# Minibinder variants against a DUF433 domain-containing protein from Bacteroidota

Target sequence: MNFENKPKIGSGIYSASEIAIILRVPYRKVYTWMNKYWDGRIGKEFGSKYSWDINGKRAVSFHTFIEFYVMMRFSEAGVKPRQVLEAHRELSKMYSTAFPFARKEVLKGINSDGKHIFLKTIDGIIELNGTKQFNLDLIEIFFINLEFDKDNLASRFWPIGKDKSILVDPKRRFGHPVIDGKNIYPEIIYNHHKAGDPIAYIAHVYQISEAEVNHALEYCKAA

Starting binder sequence: DEEVEYAARIGRKLLKISDNKQVKRFLKIYEKAKKEGGTDSDIIEYVFLFKKVVIYGQLYLQNQ

Computed backbone of the complex, before any changes:
Amino acid sequence: MNFENKPKIGSGIYSASEIAIILRVPYRKVYTWMNKYWDGRIGKEFGSKYSWDINGKRAVSFHTFIEFYVMMRFSEAGVKPRQVLEAHRELSKMYSTAFPFARKEVLKGINSDGKHIFLKTIDGIIELNGTKQFNLDLIEIFFINLEFDKDNLASRFWPIGKDKSILVDPKRRFGHPVIDGKNIYPEIIYNHHKAGDPIAYIAHVYQISEAEVNHALEYCKAA
Amino acid sequence: DEEVEYAARIGRKLLKISDNKQVKRFLKIYEKAKKEGGTDSDIIEYVFLFKKVVIYGQLYLQNQ
């Protein structure tokens, strides 16, 4: 499968270091996912690259960022990279897309016991080593941080959960994390607090709630 | 469009108080893109510079 991947302002443009901050993972993991796995393994098979490397600037789209989020969740569940990449290959074929992990219908169909995933999407290749205690929480884990548009593509990401005010939207501030509704960078709130400004003062200055201030502080501290 | 013009206004204000090379570069790419459209390289650099210009504006223009 060959796919076109051109940078667009509304599609999100993220460096590996930005992704590492947003996902709260080591930079070297994101670099490996980008270069070895998505550009390397997957990209070689498709004859296309997921990243743009122009004049030493390396970046990926929002949908590739979401695929790294899904890889992160699989890794947390104990699933090895080889299994995730094999599933990506099979799902890409089944759904005719280079971005299967960014599609709602794909994520809803994924099951795992920590070793086996994609039983429904890999025809007779991997049997579910059925434990009666097989946990489907993986499905809910994917959706904790994600919103989808009307076409069932991932459209927004909430780094510390949908109940907190920190949002990543590729169409807002070119995808930099913001306090939802105000488009204020959480780093600005954090800098004020580090300088000694009280939470109530910051909330007043920026016309946000104290809860929103605390969410920005939580986001910036959780590295 | 609205995001683009917002950052250009911030960039112009920042240059009144500071000789910042990244802000100058951002505005140069902005003016080129307005006249001719942007290459893929221009778009990528523009987005990274946009993020910096907005944070500089929020830091240095907000509290006087």
């Amino acid at each position: 499968m060959n796919f076109e991947n051109k940078p667009k302002i509304g599609s999100g443009i993220y460096s590996a270091s930005e992704i590492a901050i947003i996902l709260r993972v080591p930079y070297r993991k994101v670099y490996t996912w980008m270069n070895k796995y998505w550009d390397g393994r997957i990209g070689k098979e498709f004859g296309s690259k997921y990243s743009w490397d122009i004049n030493g600037k390396r970046a990926v789209s929002f949908h590739t960022f979401i695929e790294f989020y899904v890889m992160m969740r699989f890794s947390e569940a104990g699933v090895k990279p080889r299994q995730v990449l094999e599933a990506h290959r099979e799902l890409s074929k089944m759904y005719s897309t280079a971005f299967p992990f960014a599609r709602k219908e794909v994520l809803k169909g994924i099951n795992s016991d920590g070793k086996h995933i994609f039983l429904k999407t890999i025809d007779g290749i991997i049997e579910l080593n059925g434990t009666k205690q097989f946990n489907l929480d993986l499905i809910e884990i994917f959706f904790i941080n994600l919103e989808f548009d009307k076409d069932n593509l991932a459209s927004r990401f909430w780094p510390i959960g949908k109940d907190k005010s920190i949002l990543v939207d590729p169409k807002r501030r070119f995808g930099h994390p913001v306090i939802d509704g105000k488009n204020i960078y959480p780093e600005i709130i954090y800098n004020h607090h580090k300088a000694g400004d009280p939470i109530a003062y910051i909330a007043h200055v920026y016309q946000i709630s104290e809860a929103e201030v605390n969410h920005a502080l939580e986001y910036c501290k959780a590295a | 469009d609205e995001e683009v013009e917002y950052a250009a206004r911030i960039g112009r204000k920042l240059l009144k108080i500071s000789d910042n090379k990244q802000v100058k570069r951002f505005l140069k790419i902005y003016e080129k893109a307005k006249k001719e459209g942007g290459t893929d390289s221009d778009i990528i650099e523009y987005v990274f510079l946009f993020k910096k210009v907005v944070i500089y504006g929020q830091l240095y223009l907000q509290n006087q």

All structures and outcomes here are predicted, and none rests on a binding measurement.

## Step 1: E3Y, I43V, K51L

In the starting binder, the first baseline, E3 in helix 1 forms a salt bridge with target R173. In helix 3, I43 touches target P7, while K51 pairs with target E18 and hydrogen-bonds to the I13 backbone. The mutations give a predicted loss. The variant cannot be placed reliably, so the removal of the charge pairs is only a possible cause.

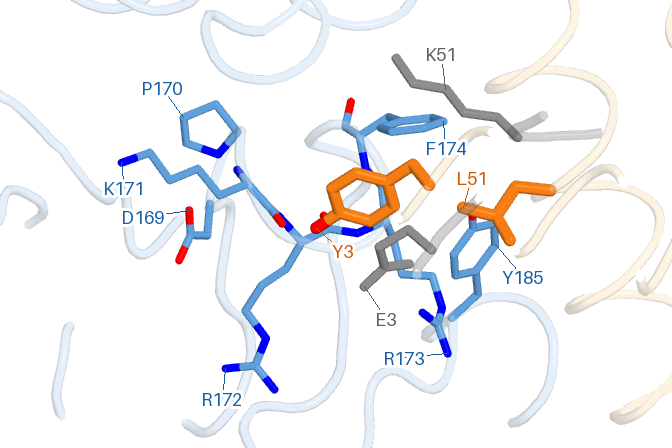
Binder K51L and E3Y with target R173, F174 and Y185, showing old side chains in gray, new ones in orange and target residues in blue. Only one of the repeated predictions is pictured each time, with dashes for its possible hydrogen bonds; the text follows the consensus of the predictions, so the two can differ.

## Step 2: K51E, Q58V, L59F

Binder K51 faces target E18; further along helix 3, Q58 and L59 touch target I188, and Q58 hydrogen-bonds to the Y185 backbone. Predicted binding is about unchanged. E51 sits near the like-charged E18, but V58 reaches target Y206 and F59 meets N191, H192 and A195, perhaps offsetting the repulsion.

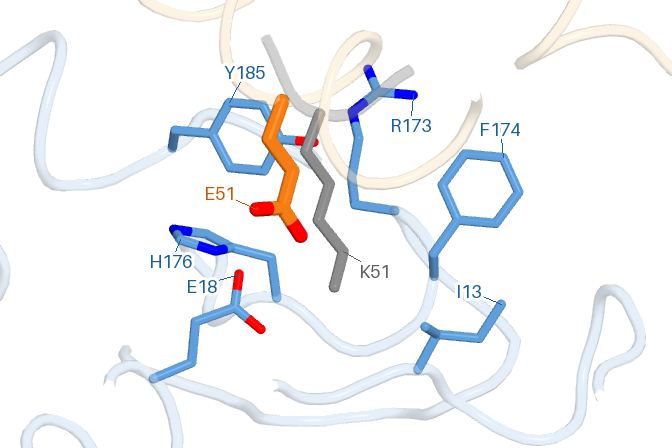
Binder K51E with target I13, E18 and H176.

## Step 3: E3P, F50P, L59F

Binder E3 and F50 both lie against target R173 and F174, and L59 against I188. A predicted loss follows, with no dependable model of the complex. Proline lacks a backbone hydrogen-bond donor and may disrupt helix 3 at position 50.

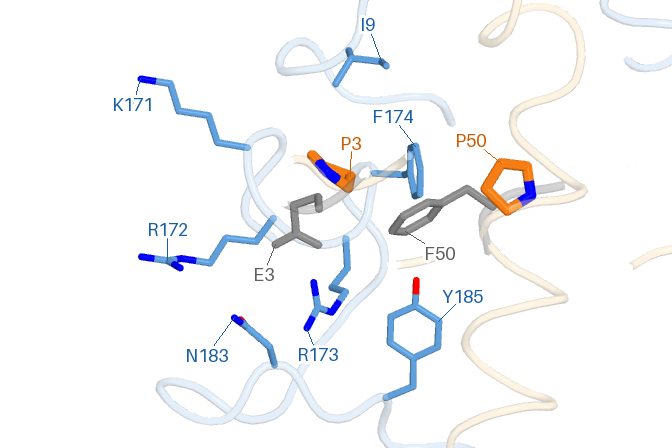
Binder E3P and F50P with target R173 and F174.

## Step 4: D40A

Binder D40, early in helix 3, rests on target P7. This mutation alone produces a predicted loss and leaves the binding mode uncertain. An acidic residue here may stabilize the start of the helix or attract target K6.

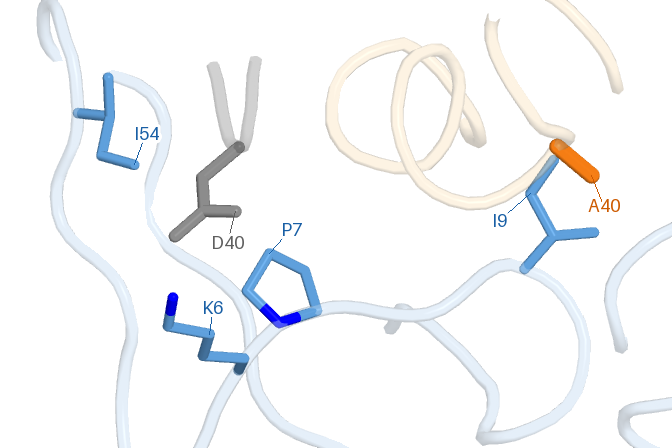
Binder D40A with target K6 and P7.

## Step 5: Y6R, F48M, K51R

Binder Y6 in helix 1 touches target R173, F48 covers target I13, S15, K57 and A59, and K51 pairs with E18. The prediction shows little change. R6 has no stable partner and M48 retains only S15, while R51 keeps the salt bridge. The aromatic contacts seem dispensable in this combination.

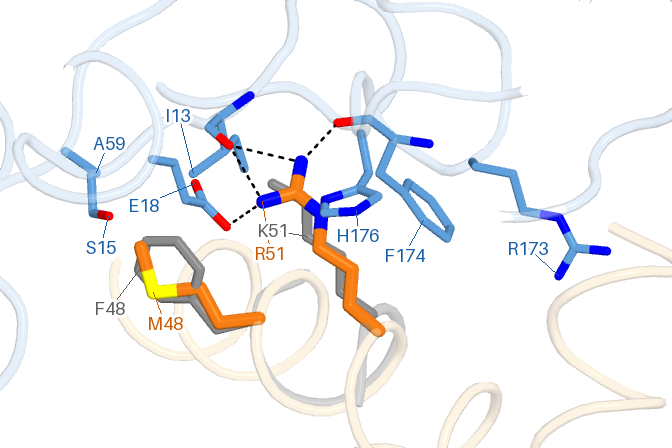
Binder K51R and F48M with target S15, E18 and H176.

## Step 6: V47D, Q58F, N63K

Binder V47 sits against target I13 and F174. Q58 hydrogen-bonds to the target's Y185 backbone, and N63, in the binder's tail, to target H192. The outcome is a predicted loss, without a trustworthy placement. Putting aspartate against hydrophobic side chains is a plausible cause, though it is not isolated.

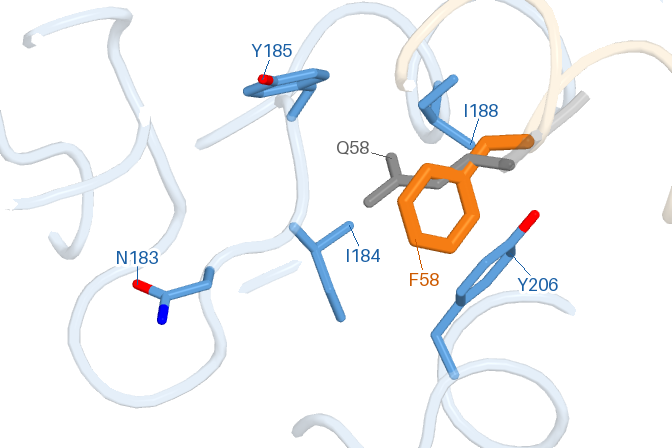
Binder Q58F with target Y185, I188 and Y206.

## Step 7: Q58L

Binder Q58 contacts the backbone of target Y185 and lies beside I188. Leucine is predicted to be roughly neutral. It cannot make the hydrogen bond but touches both residues, and binder Q62 gains hydrogen bonds to target N191 and H192, which may compensate.

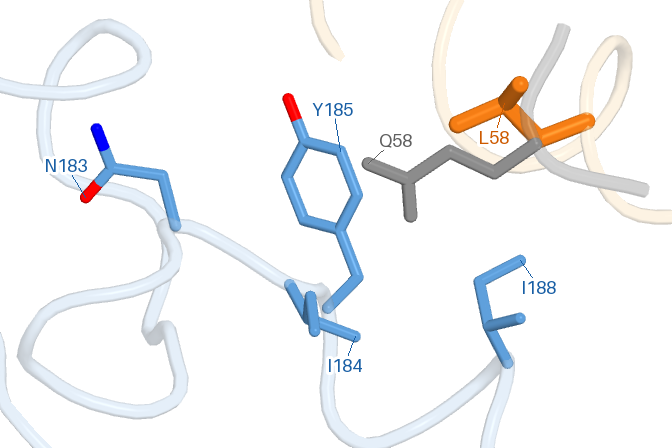
Binder Q58L with target Y185 and I188.

## Step 8: Y6F, V47R, F50V

Binder Y6 meets target R173, V47 meets I13 and F174, and F50 spans R173 and F174. Together the mutations bring a predicted loss, and no clear binding mode emerges. As in step 6, charge at position 47 probably suits its nonpolar neighbors poorly.

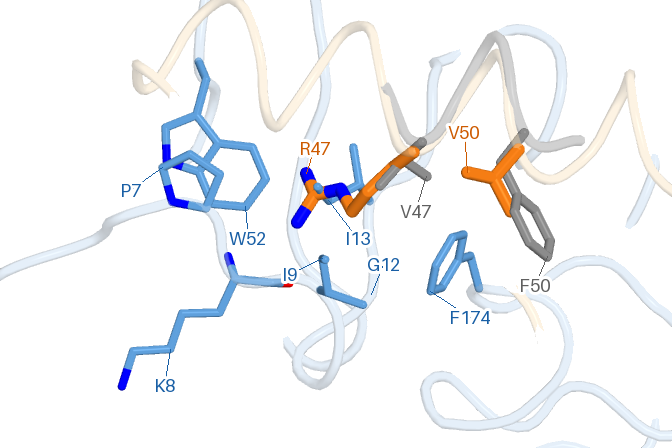
Binder V47R and F50V with target I9, I13 and F174.

## Step 9: Y6F, D40E, K51R

Binder Y6, D40 and K51 contact target R173, P7 and E18, respectively. Predicted binding stays about level. F6 only grazes R173, E40 reaches target K6 as well as P7, and R51 keeps the salt bridge while hydrogen-bonding to the target backbone at I13 and F174. Conserving both charges may explain the tolerance.

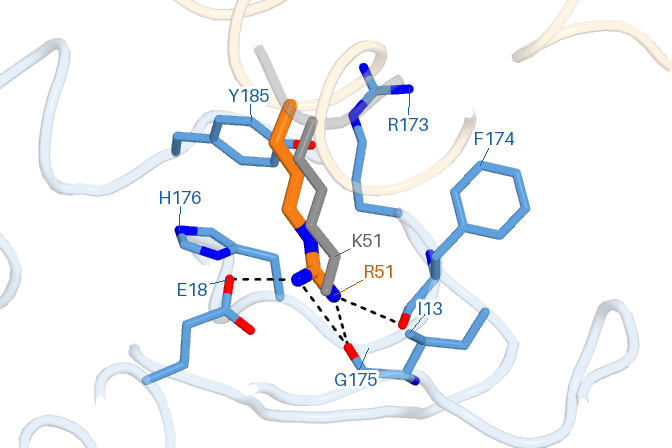
Binder K51R with target I13, E18 and F174.

## Step 10: N63H

Binder N63 hydrogen-bonds to target H192. Neither a clear gain nor a loss is predicted. Histidine makes only glancing contact with H192, suggesting that this peripheral bond contributes little.

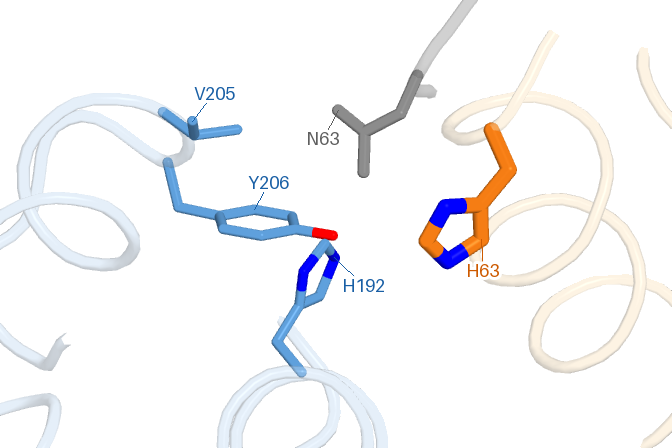
Binder N63H with target H192, V205 and Y206.

## Step 11: I55F

Binder I55 in helix 3 lies against target Y185 and I188. The mutation yields a large predicted gain, and the variant becomes the baseline. F55 keeps the same partners, and the backbone of binder K51 gains a hydrogen bond to Y185. The broader aromatic side chain probably fits this hydrophobic surface more fully.

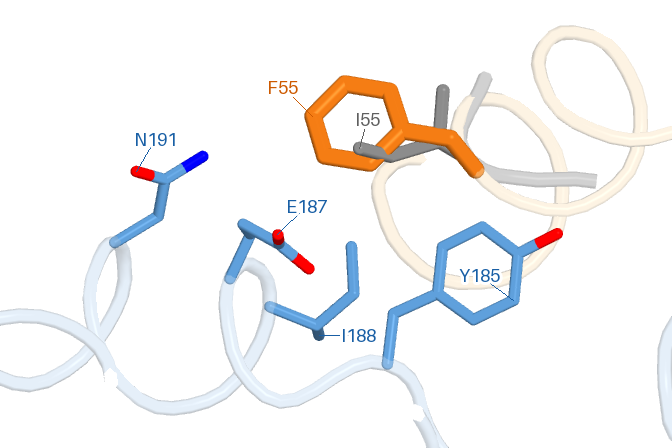
Binder I55F with target Y185 and I188.

## Step 12: F50W, K51D, V54Y

Binder F50 touches target R173 and F174, K51 pairs with E18, and V54 rests on Y185. The predicted loss is large. W50 and D51 hydrogen-bond to target Y185, and Y54 to the N183 backbone, but the binder shifts and D51 lies near E18. Since step 2 tolerates an acid at 51, repulsion alone is a doubtful explanation, and the added bulk may contribute.

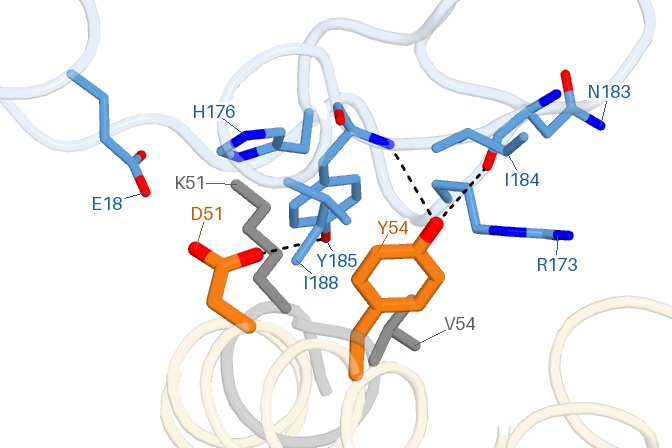
Binder K51D and V54Y with target E18, N183 and Y185.

## Step 13: I44M, V47I, Q58I

Binder I44 nestles among target P7, I13, W52 and I54, and V47 touches I13 and F174. In this baseline Q58 hydrogen-bonds to the target backbone at N183 and Y185. A large predicted loss results. M44 leaves W52 and I54 for target K8, I9 and F174, I47 loses I13, and I58 forfeits the hydrogen bonds. Given the neutral Q58L, disturbed packing at 44 and 47 seems the likelier cause.

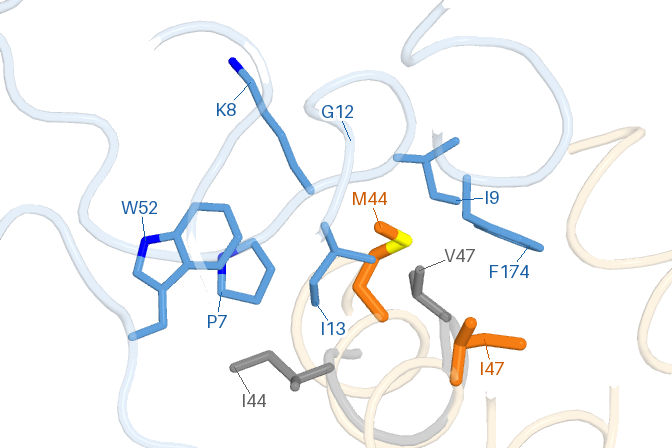
Binder I44M and V47I with target I13, W52 and F174.

## Step 14: V47M, F50V, Q62E

Binder V47 and F50 share target F174 and touch I13 and R173, respectively, while Q62 meets target Y206. This set gives a predicted gain and is carried forward. M47 adds target G12, V50 retains only F174, and E62 has no lasting contact. Binder A7 now reaches F174, and D40 forms a salt bridge with target K6. A smaller residue at 50 may let the binder settle closer.

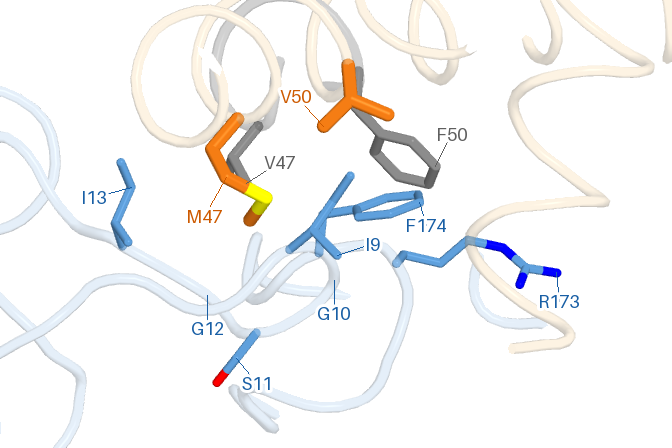
Binder V47M and F50V with target G12, I13 and F174.

## Step 15: Y46F, M47V, V50A

Binder Y46, M47 and V50 all border target F174, with Y46 also touching I9 and M47 touching G12 and I13. A predicted gain makes this variant the baseline. F46 keeps I9, the restored V47 meets I9 and I13, and A50 still reaches F174. Binder F48 adds target Y14 and E18. Trimming bulk may improve the fit, although no single mutation can be credited.

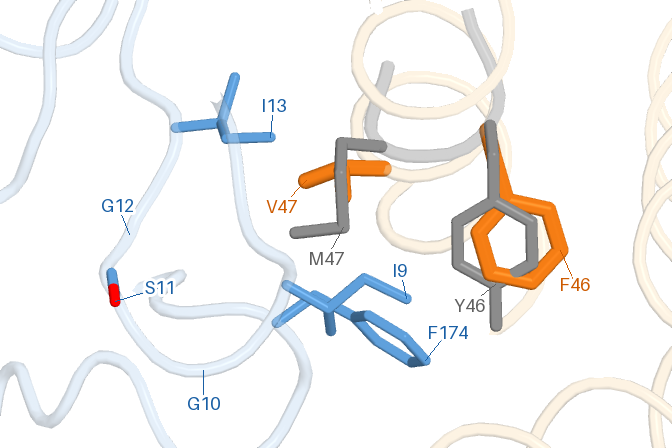
Binder M47V and Y46F with target I9, I13 and F174.

## Step 16: D40I, V47Y, A50Y

Binder D40 pairs with target K6 and touches P7, V47 contacts target I9 and I13, and A50 meets F174. The variant shows a large predicted loss. Both tyrosines widen their contacts, but the K6 salt bridge disappears, and binder A7, I44 and F46 lose target F174, P7 and I9, respectively. The rings may prop the surfaces apart, compounding the missing charge.

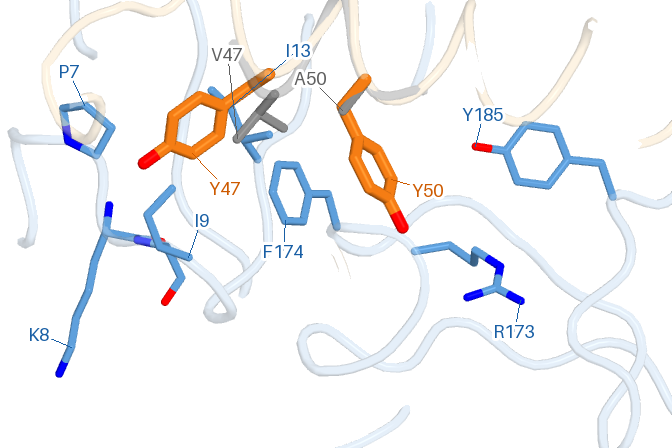
Binder V47Y and A50Y with target I9, I13 and F174.

## The design with Y46F, F50A, I55F and Q62E

The best design comes from step 15 and shows a large predicted gain over the start, with a confidently modelled interface.

Its sequence: DEEVEYAARIGRKLLKISDNKQVKRFLKIYEKAKKEGGTDSDIIEFVFLAKKVVFYGQLYLENQ

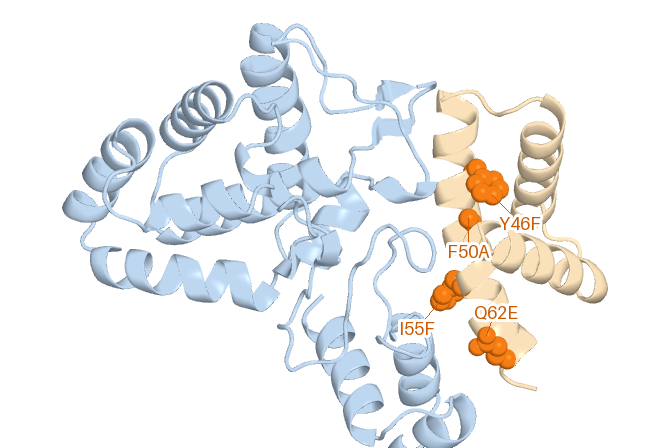
The whole complex, with the target in pale blue, the binder in pale orange and side chains that differ from the start as orange spheres.

The predictions favor a hydrophobic face on binder helix 3: I44 against target P7, I13, W52 and I54, V47 against I9 and I13, and an aromatic ring at 55 against Y185 and I188. F55 is the only gain isolated by a single mutation. A small residue at 50 appears to suit target F174, though that evidence comes from combined mutations.

Around this face, they favor an acid at binder 40 near target K6. Lysine or arginine at 51 complements target E18, although glutamate is tolerated in one combination. Binder positions 58, 62 and 63 appear more forgiving. Predicted losses accompany a nonpolar residue at 40, charge at 47, proline within a helix, and combinations that crowd the central face with larger side chains, even when these add contacts.